# Nanobody Against a DUF982 Domain: What Each Substitution Does

The target is a DUF982 domain-containing protein from Mesorhizobium.

Target sequence: MQNPKFTQPVSVRAGTQDLETVITDVYECSSFLLRKWPGKRGPSHRAALQACHDASANKKPISSVRRAFALAAREAGILVGQ

Starting nanobody, with each chain numbered sequentially: QVQLQESGGGLVQAGGSLRLSCAASGRTDEIDLMGWFRQAPGKEREFVAAVFPSDGYTYNADSVKGRFTISRDNAKNTVSLQMNSLKPEDTAVYYCAALTLDRLRRKLAQYWGQGTQVTVSS

Predicted structure:
Amino acid sequence: MQNPKFTQPVSVRAGTQDLETVITDVYECSSFLLRKWPGKRGPSHRAALQACHDASANKKPISSVRRAFALAAREAGILVGQ
Amino acid sequence: QVQLQESGGGLVQAGGSLRLSCAASGRTDEIDLMGWFRQAPGKEREFVAAVFPSDGYTYNADSVKGRFTISRDNAKNTVSLQMNSLKPEDTAVYYCAALTLDRLRRKLAQYWGQGTQVTVSS
Repeated sequence: MQNPKFTQPVSVRAGTQDLETVITDVYECSSFLLRKWPGKRGPSHRAALQACHDASANKKPISSVRRAFALAAREAGILVGQ
Repeated sequence: QVQLQESGGGLVQAGGSLRLSCAASGRTDEIDLMGWFRQAPGKEREFVAAVFPSDGYTYNADSVKGRFTISRDNAKNTVSLQMNSLKPEDTAVYYCAALTLDRLRRKLAQYWGQGTQVTVSS
């Protein structure tokens, strides 16, 4: 596996059963942004996808993905804790 | 395992319109996002527009909002970019792109077409 993990995971709560999901790496961020995102995909959602793309191309550190994802989750009202 | 083929580029006068198309082949059922980027001479490649195949939701870059419309033909695995009110600054090579999730390798995979030239003259 070539997926380094975030130093701190990001927890979100969404979906039909409002289940808590723990996001630990760029792949999990990408999967959640692309397939599991609830409601509107606002400006921070696109920015988070861009961060995932850039990190996958080795243009940005994975910490930038975590930051962008957490911001998008807060904007969407699904961020659990901080 | 996804191949993308652009068509519809060309030369057009300012104020005119063009419609670009991108046909996907291969493992098209795995595509999570399709869209367009462009690269003008001496500039970095920039995002233009994208559509989610699953529900048709679209993104547009601010620079093209209101002028460009992305659409998807679900039956044909094709996306189109309708470009209206074209300006000389829209001159670029336009690339079709697709994103897929590679579950086995746990990574975001990217596919690109060869690009199609759009030239807008004054």

Every structure and outcome below is computed rather than measured; these are model-based predictions, and no experiment has tested them.

## 1. F52Y, Y57W, Y59V, L101F

In CDR2, the binder's F52 and Y57 lie against the target's R41, and Y59 touches R41 and R46 and hydrogen-bonds to H45. In CDR3, L101 fills a pocket of Y27, S30, S31, L34 and R35. Is the variant with all four substitutions an improvement over the running best for binding the target?

Prediction: No, it's a large step backward, and the start remains the running best. Y52 and W57 keep contacts, but V59 has none and F101 loses L34 and R35. The modelled binding pose also moves. Valine is probably too small and nonpolar to replace Y59.

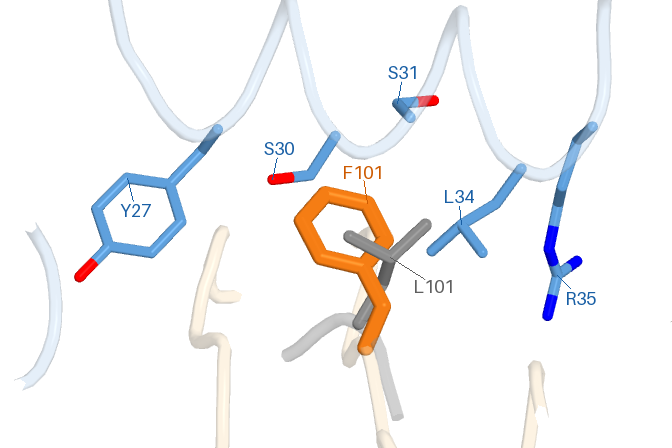
Close-up of L101F, with the old side chain in gray, the new one in orange and the target's Y27, S30, S31, L34 and R35 in blue. Each close-up shows one of several predicted models, with close polar atoms joined by dashes; the discussion ignores those that don't recur across predictions.

## 2. L33I, Y59W, L101D

L33, in CDR1, only grazes the target's L34 and L49. Y59 and L101 hold the contacts described above. Rate L33I, Y59W and L101D together as a modification to the binder's binding.

Prediction: Harmful, most likely, and by a wide margin; the running best stands. I33 sits more firmly on L34 and L49, but W59 keeps only R46. D101 gains a salt bridge with R35 and loses S30, S31 and L34. A small acid probably can't replace leucine's greasy surface, even with a charge partner nearby.

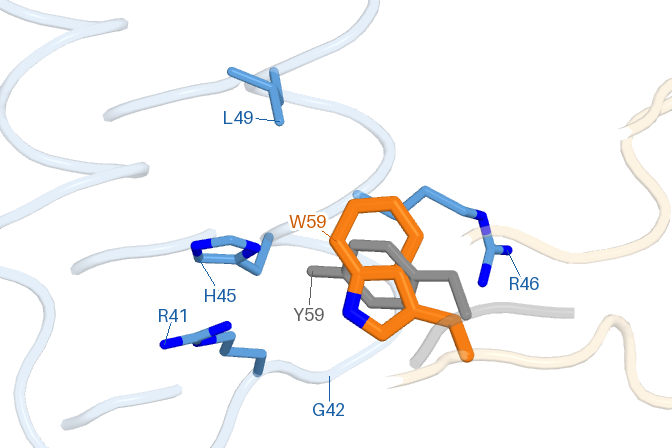
Close-up of Y59W near the target's R41, G42, H45, R46 and L49.

## 3. L33E, S54V, R103P

L33 makes only marginal contact, S54 in CDR2 makes none that lasts, and R103 in CDR3 brushes Y27. Explain whether the L33E, S54V, R103P variant gains or loses affinity for the target compared with the running best.

Prediction: It gains affinity, and becomes the new running best. E33 forms a salt bridge with the target's R46, V54 settles against R35, and P103 still only brushes Y27. Y59 gives up its hydrogen bonds to H45 and R46. The likeliest help is a negative charge placed opposite an arginine, though the three changes aren't separated.

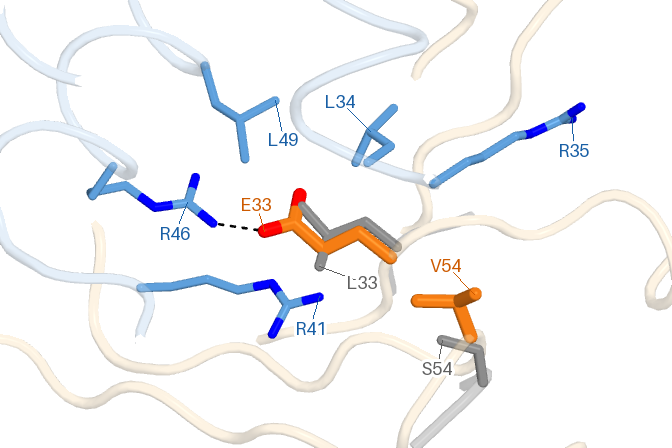
Close-up of L33E and S54V beside the target's L34, R35, R41, R46 and L49.

## 4. P53S, Q110F

P53, in CDR2, has no steady contact with the target. Q110, late in CDR3, touches H53 and hydrogen-bonds to it. Is the P53S, Q110F variant an improvement over the running best for binding the target?

Prediction: Yes, an improvement, and both substitutions are carried forward. S53 still touches nothing, while F110 stays against H53 without the hydrogen bond. A nonpolar side chain may suit this spot better than a polar one, but P53S could also contribute in ways the contacts don't show.

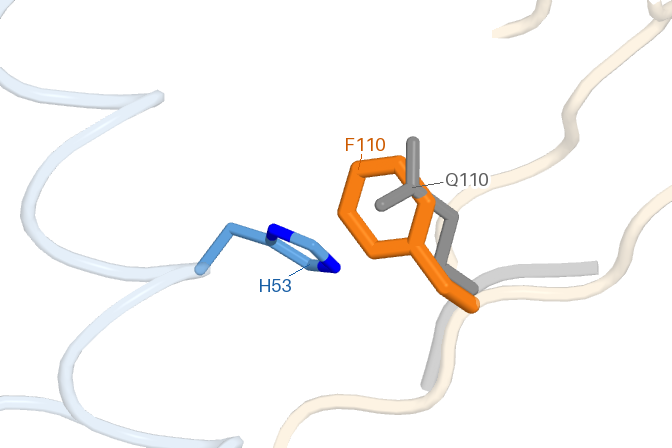
Close-up of Q110F against the target's H53.

## 5. F52Y, Y59W, L108D

F52 now reaches the target's L34, R41, H45 and L49, and Y59 covers R41, G42, P43 and R46. L108, in CDR3, rests on S30 and C52. Rate this triple substitution as a modification to the binder's binding.

Prediction: Harmful, most likely, so the running best is unchanged. Y52 gains a hydrogen bond to R46 but leaves L49, and W59 leaves R46. D108 turns to H53, with a hydrogen bond, and abandons S30 and C52. Swapping a greasy side chain for a charged one is a plausible cost.

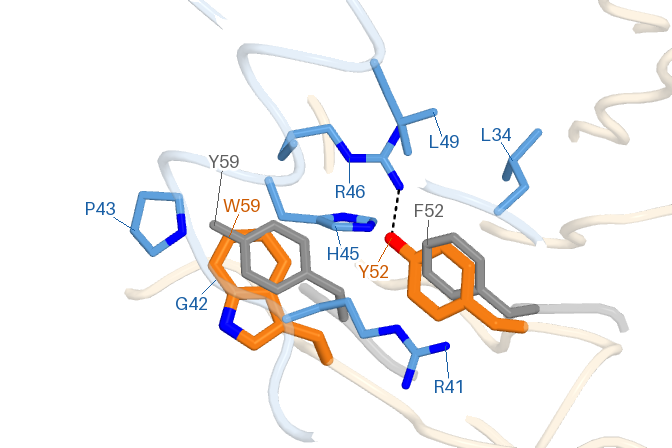
Close-up of F52Y and Y59W around the target's L34, R41, G42, P43, H45, R46 and L49.

## 6. D32Y, V54T, L101N

D32, in CDR1, touches L34 and forms a salt bridge with the target's R35, which V54 also contacts. L101 fills its usual pocket. Explain whether the D32Y, V54T, L101N variant gains or loses affinity for the target compared with the running best.

Prediction: It loses affinity, by a large amount, and isn't carried forward. The model finds no binding arrangement it trusts, so there are no new contacts to compare. Polar N101 in place of greasy leucine is one plausible contributor, but the three changes can't be told apart.

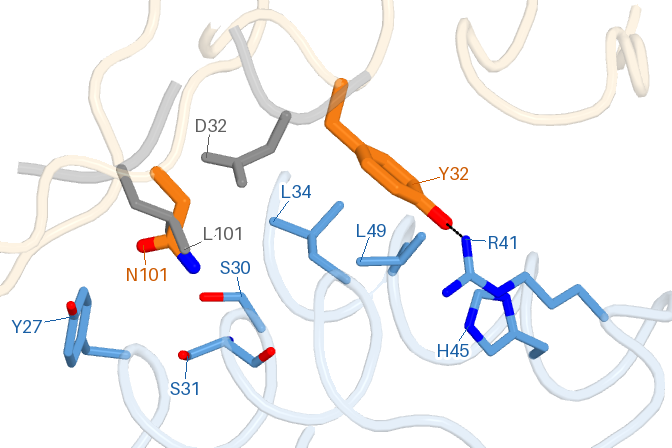
Close-up of L101N and D32Y near the target's Y27, S30, S31, L34, R41, H45 and L49.

## 7. Y59W, L101I

Y59 covers the target's R41, G42, P43 and R46; L101 touches Y27, S30, S31, L34 and R35. Is the Y59W, L101I variant an improvement over the running best for binding the target?

Prediction: No, it's a step backward, and the running best stays. The losses look small: W59 leaves R46, and I101 leaves S30. Isoleucine is as greasy as leucine but branches differently, so shape may matter here. The contacts explain only part of the result.

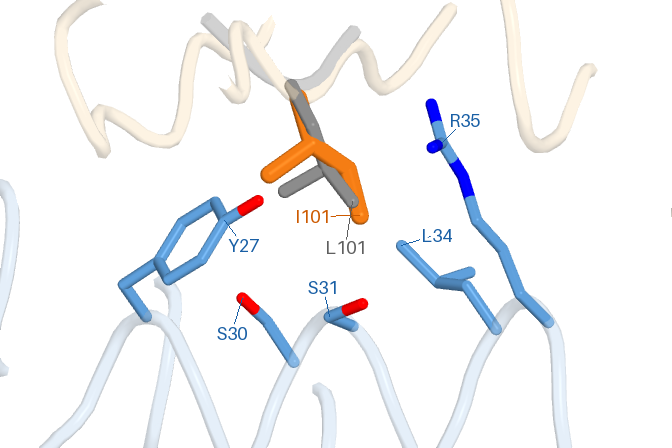
Close-up of L101I among the target's Y27, S30, S31, L34 and R35.

## 8. V54F, Y57P, L108D

V54 rests on the target's R35. Y57 touches K40 and R41, and its side chain hydrogen-bonds to R41's backbone. L108 sits on S30 and C52. Rate this combination as a modification to the binder's binding.

Prediction: Harmful, most likely, and severely so; nothing is carried forward. F54 keeps R35, but P57 scarcely meets R41, and D108 swaps its greasy contacts for a hydrogen bond to S56. Proline has no hydroxyl to replace tyrosine's hydrogen bond, which probably contributes.

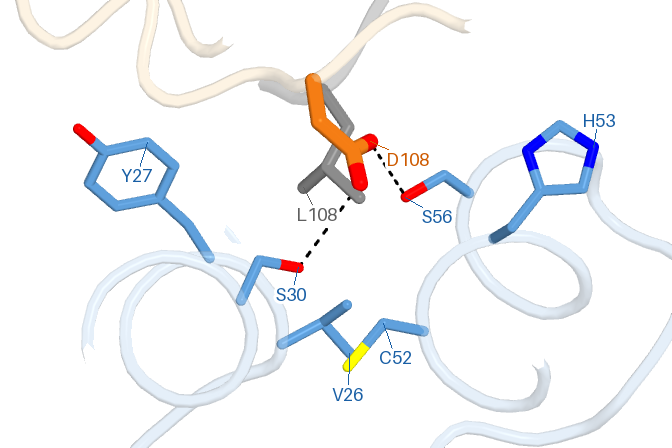
Close-up of L108D near the target's V26, Y27, S30, C52, H53 and S56.

## 9. D32Q, D102L, K107E

D32 contacts L34 and pairs with the target's R35. D102 and K107, both in CDR3, make only marginal contact, D102 with Y27 and K107 with N3 and Y27. Explain whether the D32Q, D102L, K107E variant gains or loses affinity for the target compared with the running best.

Prediction: Neither; affinity is roughly conserved, and the running best is kept. Q32 still touches L34 and R35 and replaces the salt bridge with a hydrogen bond. L102 and E107 remain marginal. Glutamine's polar group probably makes up for much of the lost charge.

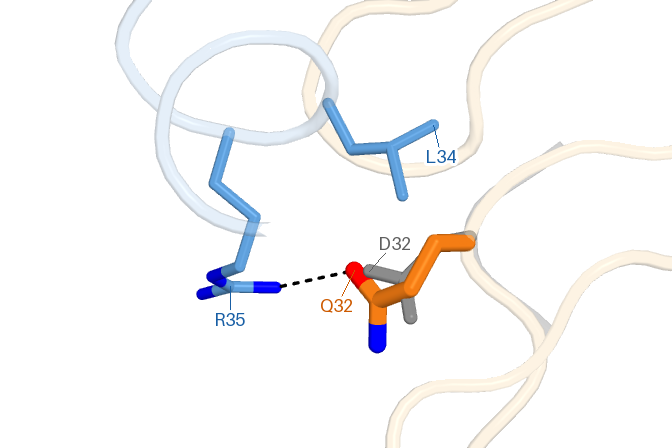
Close-up of D32Q beside the target's L34 and R35.

## 10. V54S, D55E, L101W, P103F

V54 touches the target's R35, D55 in CDR2 forms a salt bridge with R41, L101 fills its pocket, and P103 brushes Y27. Is the variant with these four substitutions an improvement over the running best for binding the target?

Prediction: No, it's a large step backward, and the running best holds. No trustworthy complex emerges, so contacts can't explain the loss. Tryptophan is much larger than leucine and may not fit the pocket at 101, but any of the four could be responsible.

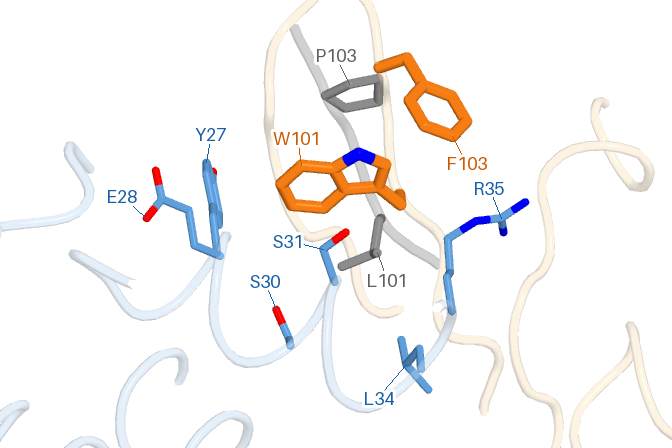
Close-up of L101W and P103F near the target's Y27, E28, S30, S31, L34 and R35.

## 11. L101Y, R106Q

L101 fills its pocket. R106, in CDR3, lies on the target's Y27, forms salt bridges with D25 and E28, and hydrogen-bonds to N3 through its own backbone. Rate L101Y with R106Q as a modification to the binder's binding.

Prediction: Harmful, most likely, by a large margin; the pair is dropped. Y101 keeps only Y27, adding a hydrogen bond to its backbone. Q106 keeps Y27 and hydrogen-bonds to N3, but neutral glutamine can't form salt bridges with the two acids, a likely part of the loss.

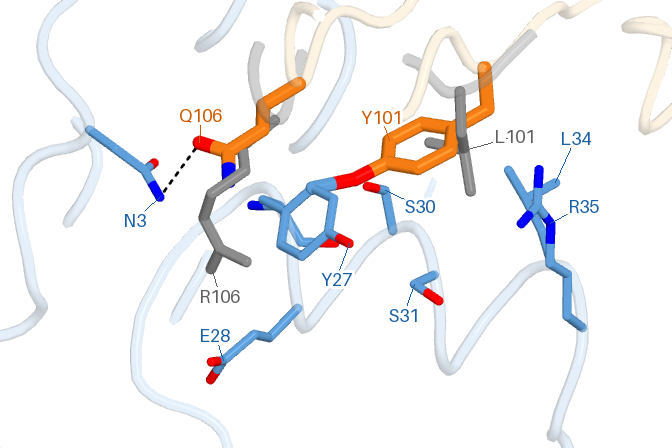
Close-up of L101Y and R106Q with the target's N3, Y27, E28, S30, S31, L34 and R35.

## 12. D32E, T100V, A109V, F110V

D32 touches L34 and pairs with the target's R35, and F110 lies on H53. T100 and A109, both in CDR3, have no steady target contact. Explain whether this four-substitution variant gains or loses affinity for the target compared with the running best.

Prediction: It gains affinity, and becomes the new running best. E32 keeps the salt bridge and rests more fully on R35, while V110 stays on H53. V100 and V109 still touch nothing. Nearby, P103 settles on Y27 and K107 on S56. Glutamate's extra length may help it cover R35, but the credit can't be divided.

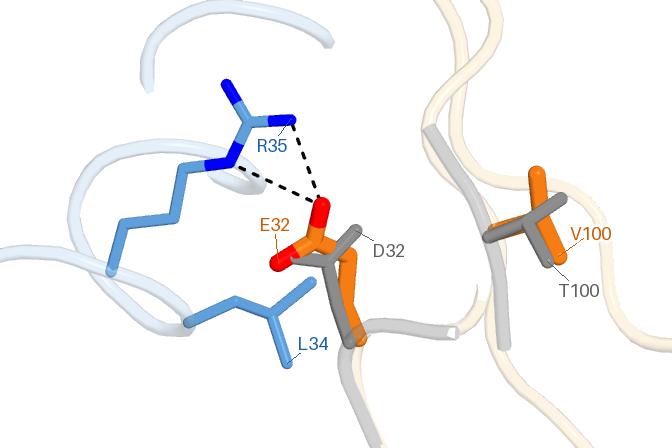
Close-up of D32E and T100V near the target's L34 and R35.

## 13. Y59H, L101E

Y59 now covers the target's R41, G42 and R46, and L101 still holds its five-residue pocket. Is the Y59H, L101E variant an improvement over the running best for binding the target?

Prediction: No, it's a step backward, and the running best remains. E101 gains a salt bridge with R35 and hydrogen bonds to S30 and S31's backbone, yet H59 keeps only G42. Histidine is smaller than tyrosine and probably covers less. New polar contacts at 101 don't rescue the pair.

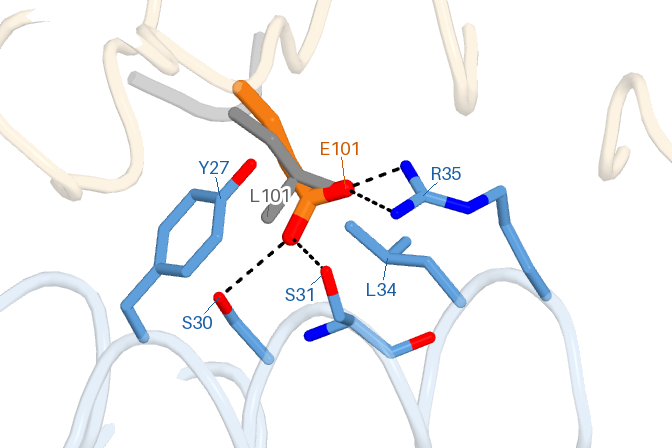
Close-up of L101E among the target's Y27, S30, S31, L34 and R35.

## 14. V54W, Y59L, D102Y, R106Y

V54 touches R35, Y59 covers R41, G42 and R46, and D102 brushes Y27. R106 contacts the target's N3 and Y27 and forms salt bridges with D25 and E28. Rate these four substitutions as a modification to the binder's binding.

Prediction: Harmful, most likely, and strongly; none is kept. W54 holds R35 and Y102 still brushes Y27, but L59 only grazes R41 and R46, and Y106 is left with Y27 alone. Tyrosine lacks the positive charge that pairs with D25 and E28, a likely contributor.

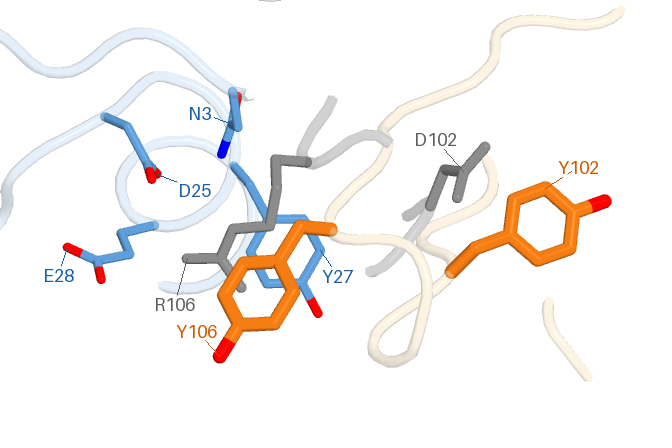
Close-up of R106Y and D102Y near the target's N3, D25, Y27 and E28.

## 15. F52L, L101I

F52 reaches the target's L34, R41, H45 and L49, while L101 fills its pocket. Explain whether the F52L, L101I variant gains or loses affinity for the target compared with the running best.

Prediction: It loses affinity, by a large amount, so the running best is unchanged. L52 keeps only R41, whereas I101 loses just S31. Y59 picks up H45 and L49 without rescuing the design. Leucine lacks phenylalanine's broad ring, which probably explains the lost coverage.

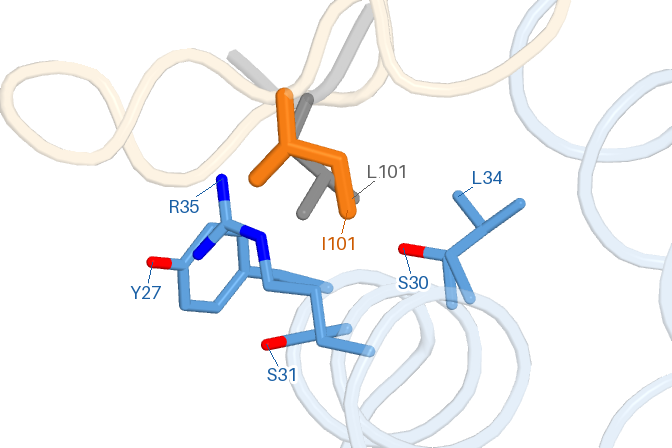
Close-up of L101I with the target's Y27, S30, S31, L34 and R35.

## 16. E33D, R106I

E33 forms a salt bridge with the target's R46, and R106 pairs with D25 and E28. Is the E33D, R106I variant an improvement over the running best for binding the target?

Prediction: No, it's a large step backward, and neither substitution is retained. The model gives no dependable pose, so new contacts can't be read. Isoleucine can't pair with the two acids, which plausibly matters; the shorter acid at 33 may matter too.

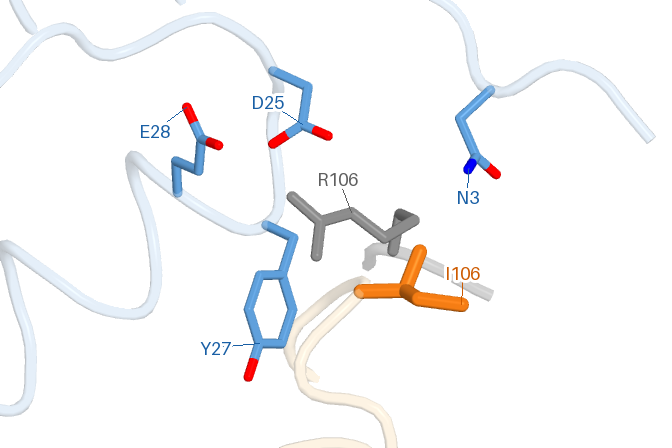
Close-up of R106I, laid onto the earlier design's pose, near the target's N3, D25, Y27 and E28.

## 17. E33T, Y57W, Y59F, L108V

E33 pairs with R46, Y57 touches K40 and R41, and Y59 covers R41, G42 and R46. L108 rests on the target's S30, C52 and H53, and its backbone hydrogen-bonds to S56. Rate this combination as a modification to the binder's binding.

Prediction: Harmful, most likely, by a wide margin; the running best stays. T33 merely grazes L34, W57 keeps only R41, F59 only R46, and V108 loses S30 and C52. Uncharged threonine can't pair with R46, one likely cost among several.

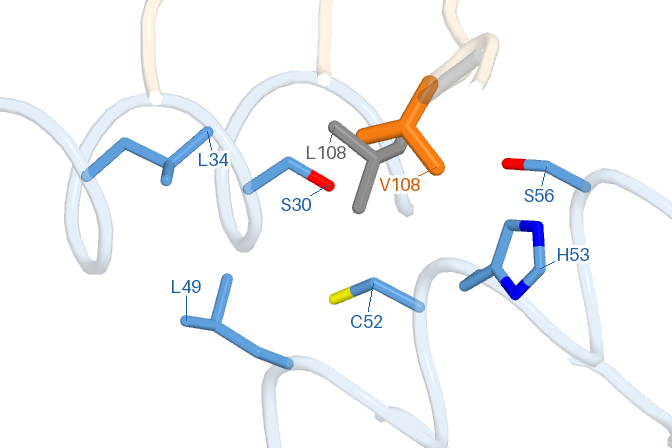
Close-up of L108V near the target's S30, L34, L49, C52, H53 and S56.

## 18. A50W, L101F, K107N, L108Y

A50, in CDR2, brushes the target's R46, and K107 touches S56. L101 and L108 hold their greasy contacts in CDR3. Explain whether this variant gains or loses affinity for the target compared with the running best.

Prediction: It loses affinity, by a large amount, and the running best is kept. Again no reliable complex is modelled, so contacts don't reveal the cause. Three of the four substitutions add bulk, which may not fit, but the effects can't be separated.

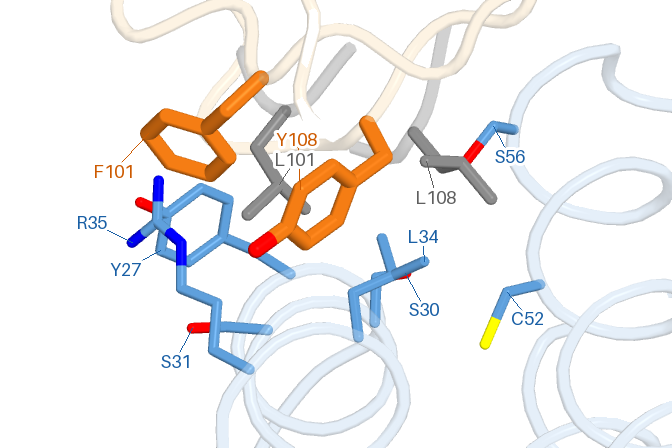
Close-up of L108Y and L101F, laid onto the earlier design's pose, near the target's Y27, S30, S31, L34, R35, C52 and S56.

## 19. E32M, Y57F, V110G

E32 pairs with the target's R35, Y57 contacts K40 and R41, and V110 rests on H53. Is the E32M, Y57F, V110G variant an improvement over the running best for binding the target?

Prediction: No, it's a large step backward, and the running best stands. The modelled pose moves: M32 touches S30 and L34, F57 turns to R46, G110 touches nothing, and E33 loses its salt bridge with R46. Methionine can't pair with R35, a plausible part of the loss.

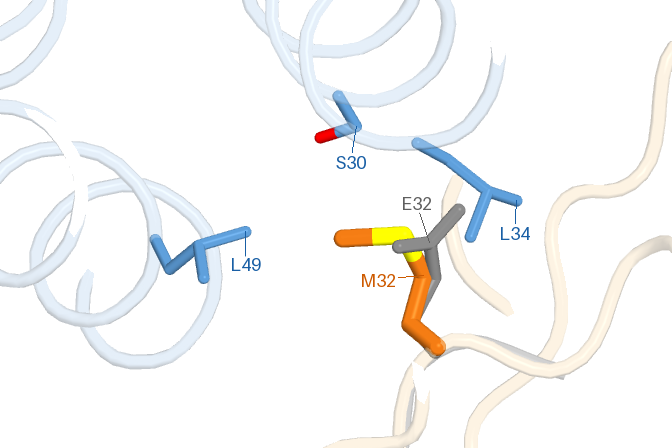
Close-up of E32M, with the old binder laid onto the new pose, near the target's S30, L34 and L49.

## The final design

The overall best is the design from trial 12, carrying D32E, L33E, P53S, S54V, T100V, R103P, A109V and Q110V. It is predicted to bind far better than the start.

Final nanobody sequence: QVQLQESGGGLVQAGGSLRLSCAASGRTDEIEEMGWFRQAPGKEREFVAAVFSVDGYTYNADSVKGRFTISRDNAKNTVSLQMNSLKPEDTAVYYCAALVLDPLRRKLVVYWGQGTQVTVSS

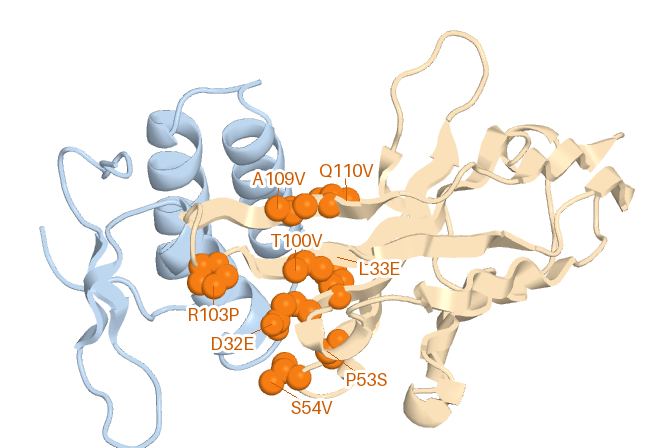
The whole final complex, with the target in pale blue, the binder in pale orange and the side chains that differ from the start as orange spheres.

## What this target wants from a binder

The predictions favor acids in CDR1, facing the target's arginines. Position 32 suits glutamate against R35; glutamine is tolerated, while tyrosine and methionine appear only in losing combinations. Position 33 favors glutamate, opposite R46.

In CDR2, the predictions favor keeping F52, Y57 and Y59 across the patch from K40 to R46. Every replacement tried there sits in a losing combination, so the individual costs stay uncertain. Valine at 54 and aspartate at 55 also look worth keeping.

In CDR3, leucine at 101 is the safest choice: polar, charged, aromatic and even isoleucine replacements all come in variants that lose, though never alone. L108 follows the same pattern. R106 should stay positive to face D25 and E28. Position 110 favors a nonpolar side chain against H53, with phenylalanine and then valine arriving in improved designs.

What to avoid, on these predictions, is trading greasy contact at 101 or 108 for polar bonds, removing the charges at 33 or 106, or shrinking the side chain at 59. Since most substitutions were tried together, these are leanings rather than rules.